Scientist: What is the starting design, and how does it sit? The target is an HPt domain-containing protein from unclassified Richelia, possibly just one domain of it, and the binder is a nanobody.

Target: MNLKYRNFRDNINSLPSNIPSSQALLSQIPEYEKIKHTLMGSSFAVMRTIRILHELGYADVDEWSPLLPTSNPEEFESILIRLITV

Starting nanobody: QVQLVESGGGLVQAGGSLRLSCVVSGSISSLYTIGWYRQAPGKQRELVAAILPRDIIIYVDSVKGRFTISKDNAKKTVYLQMNSLKPEDTADYFCNLASWGSSGDNVWGQGTQVTVSS

This is the structural model for those sequences.
């Protein structure tokens, strides 16, 4: 059985003698993850992708780095870092 | 025209510290990324640390906790404080400024050599 929707860890060891539901426990201990997005490609492809993500409402254009050099002179990268809460 | 001049490299024993400086001259756009790259002999250039727009800082994993990037806007200078240096940190270190404008606009400094002996 693959239970995709129940992958959070419970921290039962720090709870009081009353044992609340798993959902109540998770709401008391917020978790977040840092995610680094890297777009790599030609300048046109990277800038177009940034614009599409803006149009979709994911991120503003100026949250991305300018085009950064890579070891390949034909390729550039742009970086966006976000905190993702669960 | 933007110019970048690095300084502060040298020879240091493992476990030691160095601080690199990158002095920026010329006109800079309002949205830019400035950072440090390094290239060891026979290896590809890699990003070490950068200050992204909105002062978001990134590091390559191998230097986290040991290196600190910072800037002084009044002096137009970006620093890389390198602590707990290891022989694998030996490389030419280059400052780079990337800005929004024409696609692929990047300015490089001439580099400063860091050599970490065991």
């Amino acid at each position: 059985m693959n239970l995709k929707y129940r992958n959070f860890r419970d921290n039962i060891n720090s709870l009081p003698s009353n044992i609340p539901s798993s959902q109540a426990l998770l709401s008391q201990i917020p978790e977040y993850e840092k995610i680094k997005h890297t777009l790599m490609g030609s300048s046109f492809a990277v800038m177009r992708t940034i614009r599409i993500l803006h149009e979709l409402g994911y991120a503003d254009v100026d949250e991305w780095s300018p085009l950064l050099p890579t070891s390949n002179p034909e390729e550039f990268e742009s970086i966006l870092i976000r905190l993702i809460t669960v | 025209q933007v110019q970048l001049v690095e300084s502060g490299g040298g020879l240091v024993q493992a476990g030691g510290s160095l601080r690199l400086s990158c002095v920026v001259s010329g006109s800079i756009s309002s949205l830019y990324t400035i950072g440090w790259y390094r290239q060891a002999p026979g290896k590809q250039r890699e990003l070490v640390a950068a200050i992204l727009p909105r002062d978001i800082i990134i590091y390559v994993d191998s230097v986290k906790g040991r290196f600190t990037i910072s800037k002084d806007n009044a002096k137009k200078t970006v620093y890389l404080q390198m602590n707990s240096l290891k022989p694998e940190d030996t490389a030419d270190y280059f400052c780079n400024l990337a800005s929004w404008g024409s696609s692929g606009d990047n300015v490089w400094g001439q580099g400063t050599q860091v050599t970490v002996s065991s």

Colleague: All structures and binding effects here are computed, not measured. Numbering runs sequentially along each chain, not by an antibody scheme.

The nanobody covers the target's S65 to S71 loop. Its Y37, N96, N106 and W108 gather around target P69, while P53 and W100 rest on target S65 and P66. In CDR2, L52 and I56 lie against the target's strand residues I79 and I81, and R54 forms a salt bridge with target D62.

Scientist: What does R54V/N106S do?

Colleague: It is predicted to diminish binding sharply. Valine cannot keep R54's salt bridge, and the shorter serine may miss N106's hydrogen bond to the target's L67 backbone. The variant has no reliable pose, so these are inferences. The starting design remains the current lead.

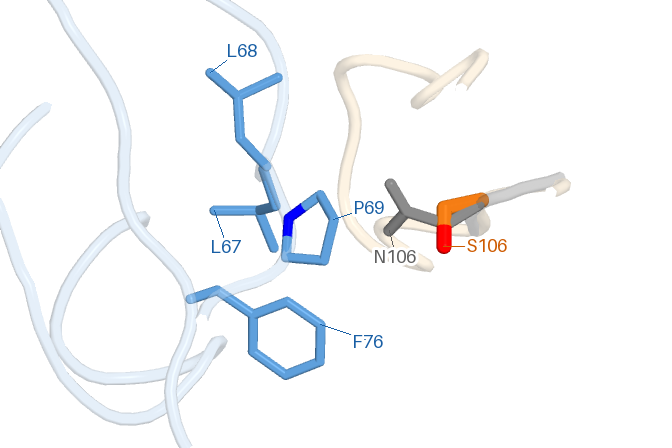
N106S overlaid on the earlier pose near target L67, L68, P69 and F76, with the old side chain gray, the new one orange and target residues blue. Here and below, any dashes link polar atoms that lie close in one sampled model; the description keeps to bonds found in a majority of the models.

Scientist: And L31K/I34M/I56E?

Colleague: Computed binding goes up, making this the current lead. In CDR1, L31 only grazed the target, whereas lysine forms a salt bridge with target D62. E56 still lies against target I81, and the binder's residue 34 makes no lasting contact either way. The new charge pair may help, but no mutation is tested alone.

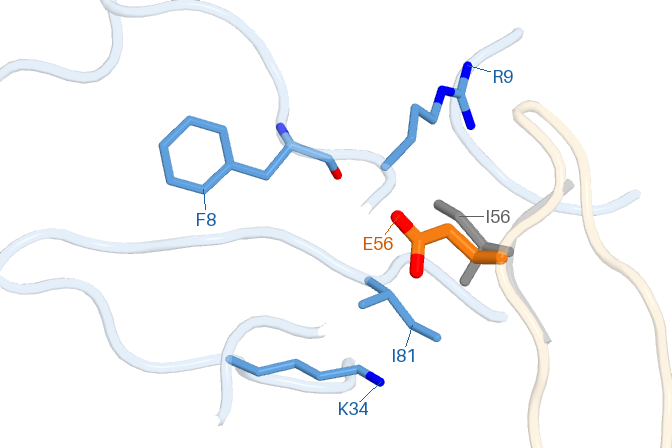
I56E near target K34 and I81, with the old binder overlaid on the new pose.

Scientist: How does L52V/N96V/S99Y fare?

Colleague: It is expected to reduce affinity greatly and is dropped. L52 covered target I79 and I81, N96 met target P69, and S99 skimmed target P66. Valines may fit those surfaces poorly, or tyrosine may crowd the loop, but no dependable pose emerges to tell us.

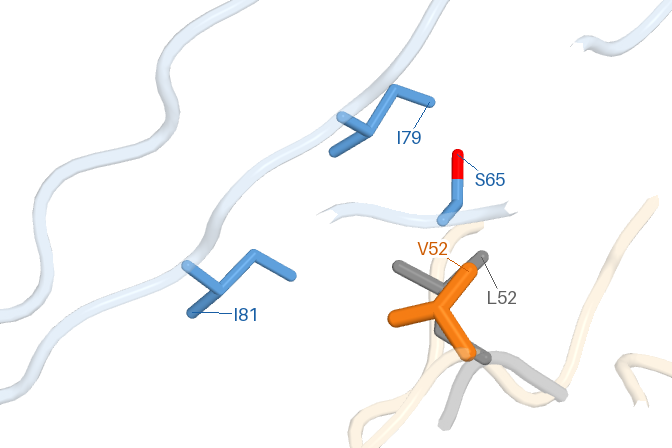
L52V beside target S65, I79 and I81.

Scientist: What about Y32D/S102G?

Colleague: The pair is predicted to be beneficial and joins the current lead. Residue 32 only brushes target P66 before and after, and CDR3 residue 102 stays clear of the target. Binder K31 now also packs against target D62, but the mutated residues' own contacts don't explain the gain.

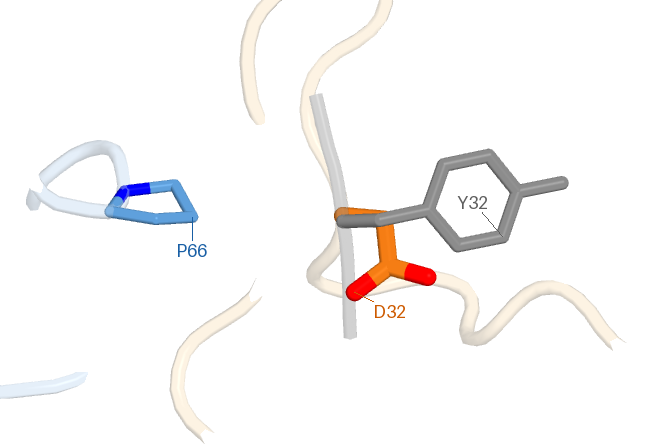
Y32D next to target P66.

Scientist: What happens with R54K/W100F/N106H?

Colleague: Computed binding drops steeply, so the current lead stays. R54, by now paired with target E63, loses that salt bridge as lysine despite keeping its charge. W100 spanned target M47, W64, S65 and P66, while the smaller phenylalanine meets D62 instead. H106 still touches target P69. Arginine's reach and tryptophan's broad ring may both matter.

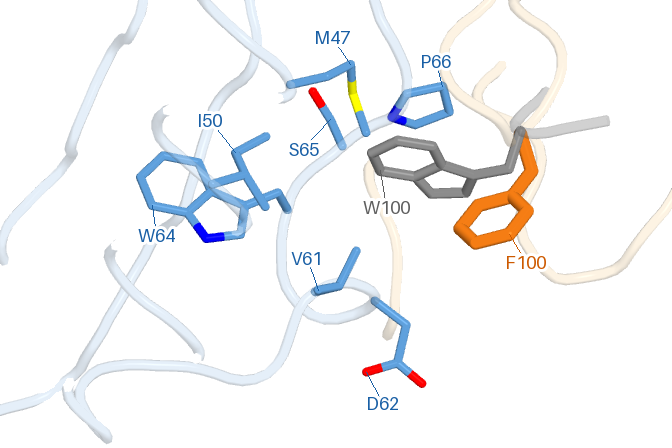
W100F among target M47, D62, W64, S65 and P66.

Scientist: And I57L/D105Y?

Colleague: That is predicted to be neutral and is not kept. Neither position holds a steady contact with the target, before or after.

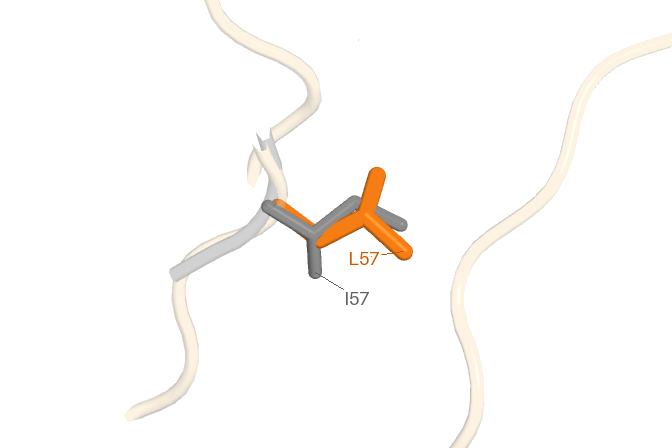
I57L, with no target residue close enough to draw.

Scientist: What comes of L52I/P53G/I58V?

Colleague: It is predicted to destabilize the complex severely and is discarded. I52 keeps target I79 but trades I81 for S65, G53 loses proline's contact with S65, and V58 settles against I79. Swapping rigid proline for glycine may loosen CDR2, though the reshaped residue 52 could also be responsible.

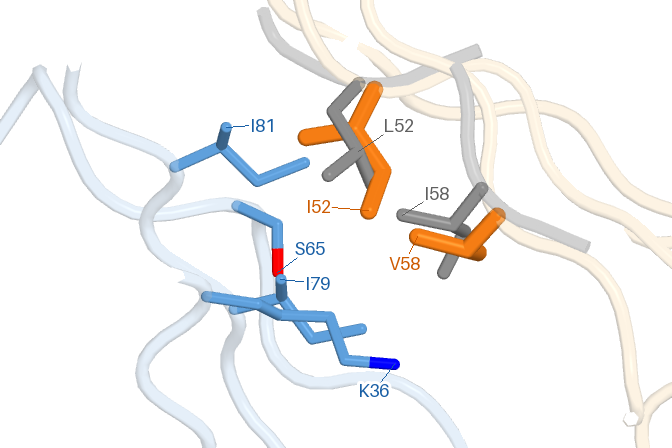
L52I and I58V near target K36, S65, I79 and I81.

Scientist: How about K31R/R54I?

Colleague: Computed binding falls a long way, and the current lead is unchanged. K31 and R54 paired with target D62 and E63. Arginine keeps the charge at 31, but isoleucine removes it at 54. That makes residue 54 the likelier cause, although the variant's pose is too uncertain to check.

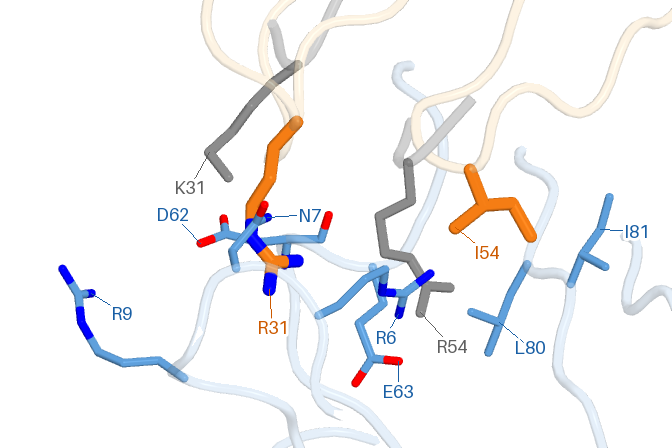
K31R and R54I near target D62, E63 and I81.

Scientist: What does the trial with I58T/S103G give?

Colleague: It is expected to enhance affinity and becomes the current lead. I58 made only glancing contacts, whereas threonine's hydroxyl hydrogen-bonds to target K36. G103 just reaches target S43 and L67, and binder P53 gains packing against target E63 and W64. A small polar group plausibly suits that lysine better than a hydrocarbon does.

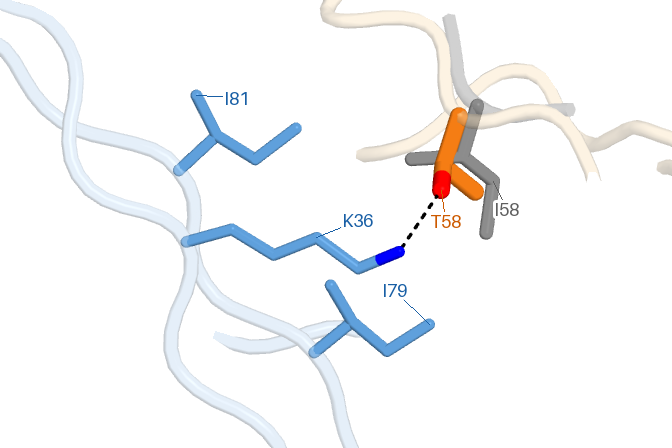
I58T beside target K36, I79 and I81.

Scientist: And D32E/T58V?

Colleague: This is predicted to be deleterious, so it is left behind. E32 grazes target P66 just as aspartate did. Valine has threonine's shape without the hydroxyl, and it touches target I79 instead of bonding to K36. Binder P53 also loses its new contacts. That points toward the hydroxyl, without excluding an effect of E32.

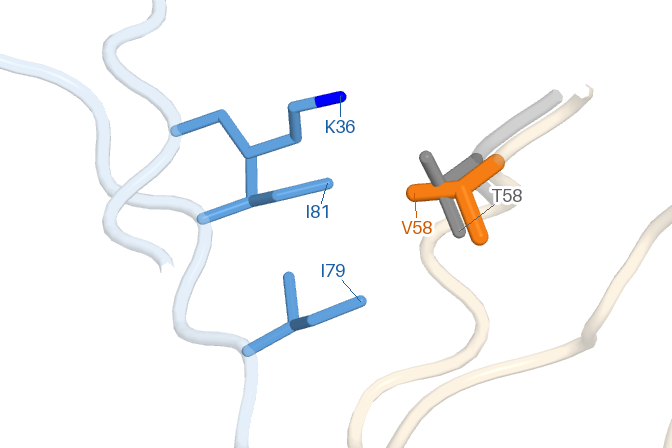
T58V beside target K36, I79 and I81.

Scientist: What about M34V/E56L/D105E?

Colleague: Computed binding hardly moves, and the current lead stands. Binder residues 34 and 105 remain out of contact. E56 now has a salt bridge to target K34, which leucine gives up while still packing against target I81. That bridge therefore looks dispensable here.

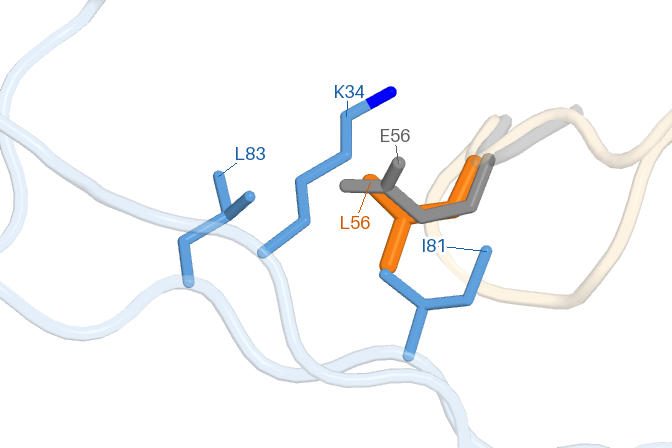
E56L near target K34, I81 and L83.

Scientist: How does W100V/G104Y turn out?

Colleague: It is predicted to diminish binding and is not adopted. Of tryptophan's broad patch on the target, valine retains only P66. Y104 gains packing on target L67, but binder K31 and N96 lose some of theirs. The added ring apparently cannot make up for the missing one.

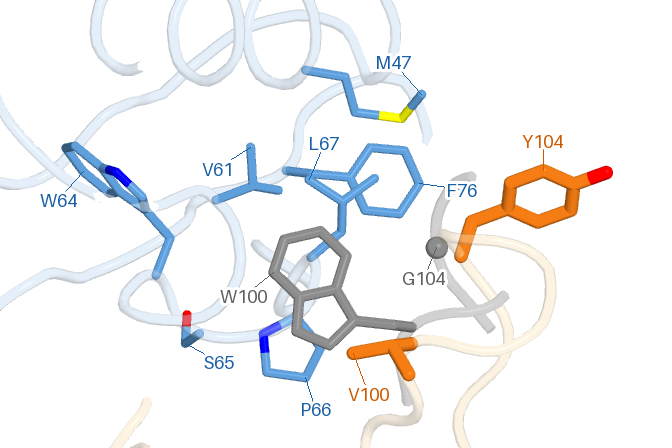
W100V and G104Y near target M47, W64, S65, P66 and L67.

Scientist: And K31Q/P53V?

Colleague: Affinity is expected to stay about the same, so nothing carries forward. Glutamine gives up the salt bridge to target D62, and V53 keeps target E63 and W64 but not S65. Binder R54 also loses its bridge to E63 and its hydrogen bond to the target's I81 backbone. The contacts don't explain why this costs so little.

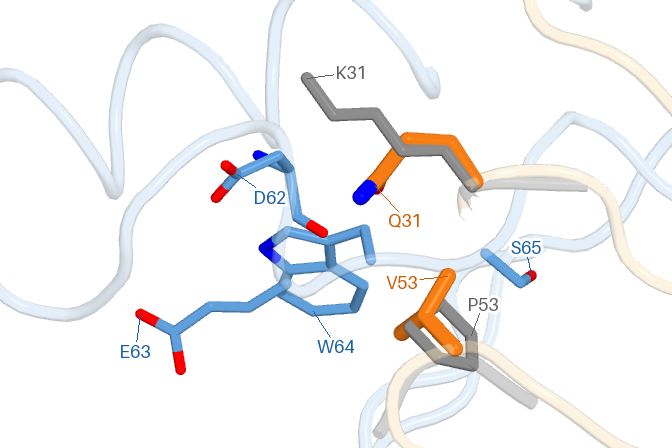
P53V and K31Q along target D62, E63, W64 and S65.

Scientist: What does K31Q/E56I/G104A do?

Colleague: Computed binding goes down, and the current lead holds. The salt bridges to target D62 and K34 both vanish, though I56 still meets target I81 and A104 gains target L67 and F76. Each bridge was lost in an earlier trial without a predicted penalty, so their joint loss, isoleucine's shape or the alanine could be the cause.

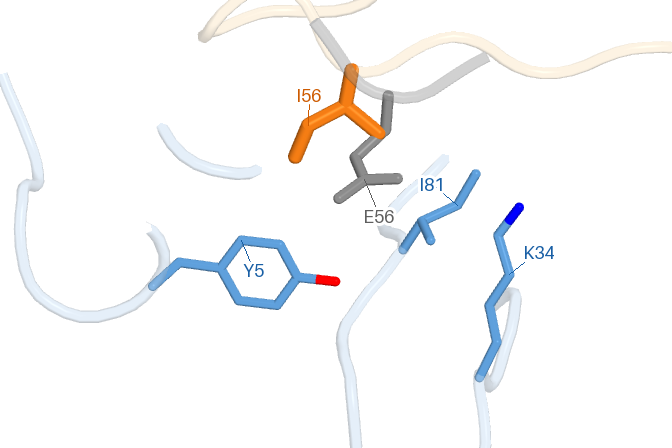
E56I near target Y5, K34 and I81.

Scientist: How about E56K/T58I/G102S?

Colleague: It is predicted to destabilize the complex and is set aside. K56 still touches target I81 but puts a positive charge near target K34, and I58 cannot hydrogen-bond to target K36. Residue 102 remains out of contact. Both target lysines lose their partners, which plausibly accounts for the decline.

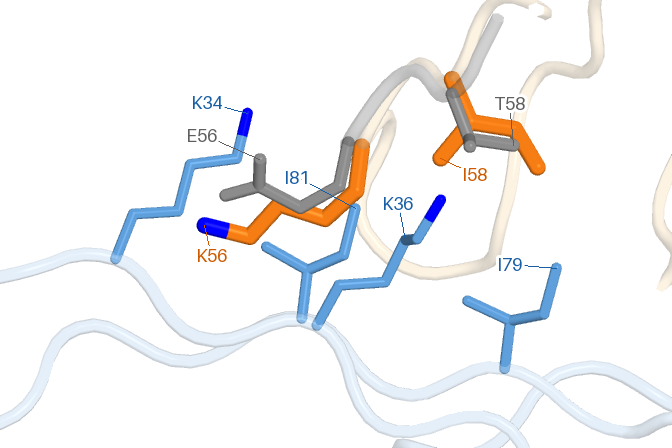
T58I and E56K facing target K34, K36, I79 and I81.

Scientist: And E56I/T58I?

Colleague: That is expected to reduce affinity drastically. Again target K34 and K36 lose their partners. Binder L52 also slips off target I81, and P53 leaves target E63 and W64 while gaining P66. Two branched hydrophobic residues seem to unsettle CDR2 here.

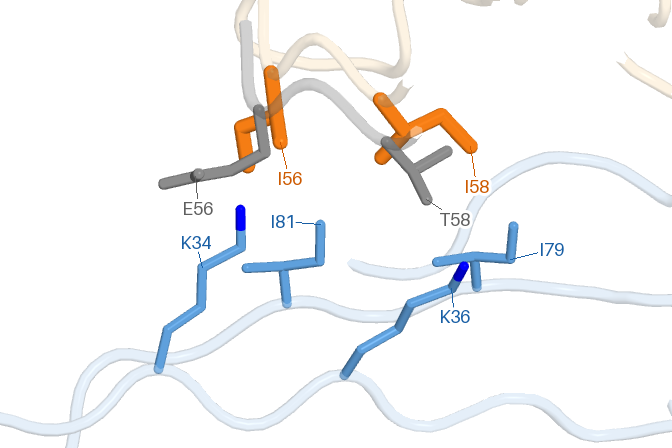
E56I and T58I facing target K34, K36, I79 and I81.

Scientist: Which design comes out best overall?

Colleague: The current lead, carrying L31K/Y32D/I34M/I56E/I58T/S102G/S103G. It is predicted to bind far better than the starting design, with a confidently modelled interface.

Final nanobody: QVQLVESGGGLVQAGGSLRLSCVVSGSISSKDTMGWYRQAPGKQRELVAAILPRDEITYVDSVKGRFTISKDNAKKTVYLQMNSLKPEDTADYFCNLASWGGGGDNVWGQGTQVTVSS

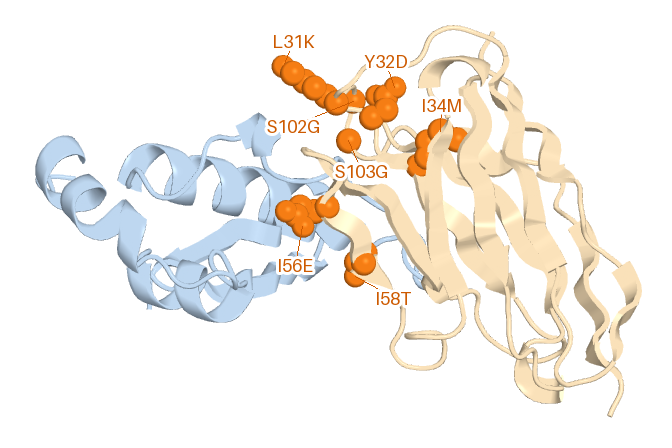
The final complex, with the target pale blue, the binder pale orange and side chains that differ from the start as orange spheres.

Scientist: So what does this target want from a binder?

Colleague: The predictions favor broad packing over its loop, with W100 spanning target M47 and W64 to P66, and Y37, N96, N106 and W108 around target P69. They favor leucine at binder position 52 against target I79 and I81, and proline or perhaps valine at 53.

Around that core, they favor arginine at 54 near target E63 and threonine at 58 for target K36. K31 and E56 complement target D62 and K34, though each appears replaceable. Since mutations always came in groups, these assignments are inferences.

The changes to avoid, on these predictions, are replacing R54, shrinking W100, putting glycine at 53, removing the hydroxyl at 58, and especially leaving both target lysines without polar partners.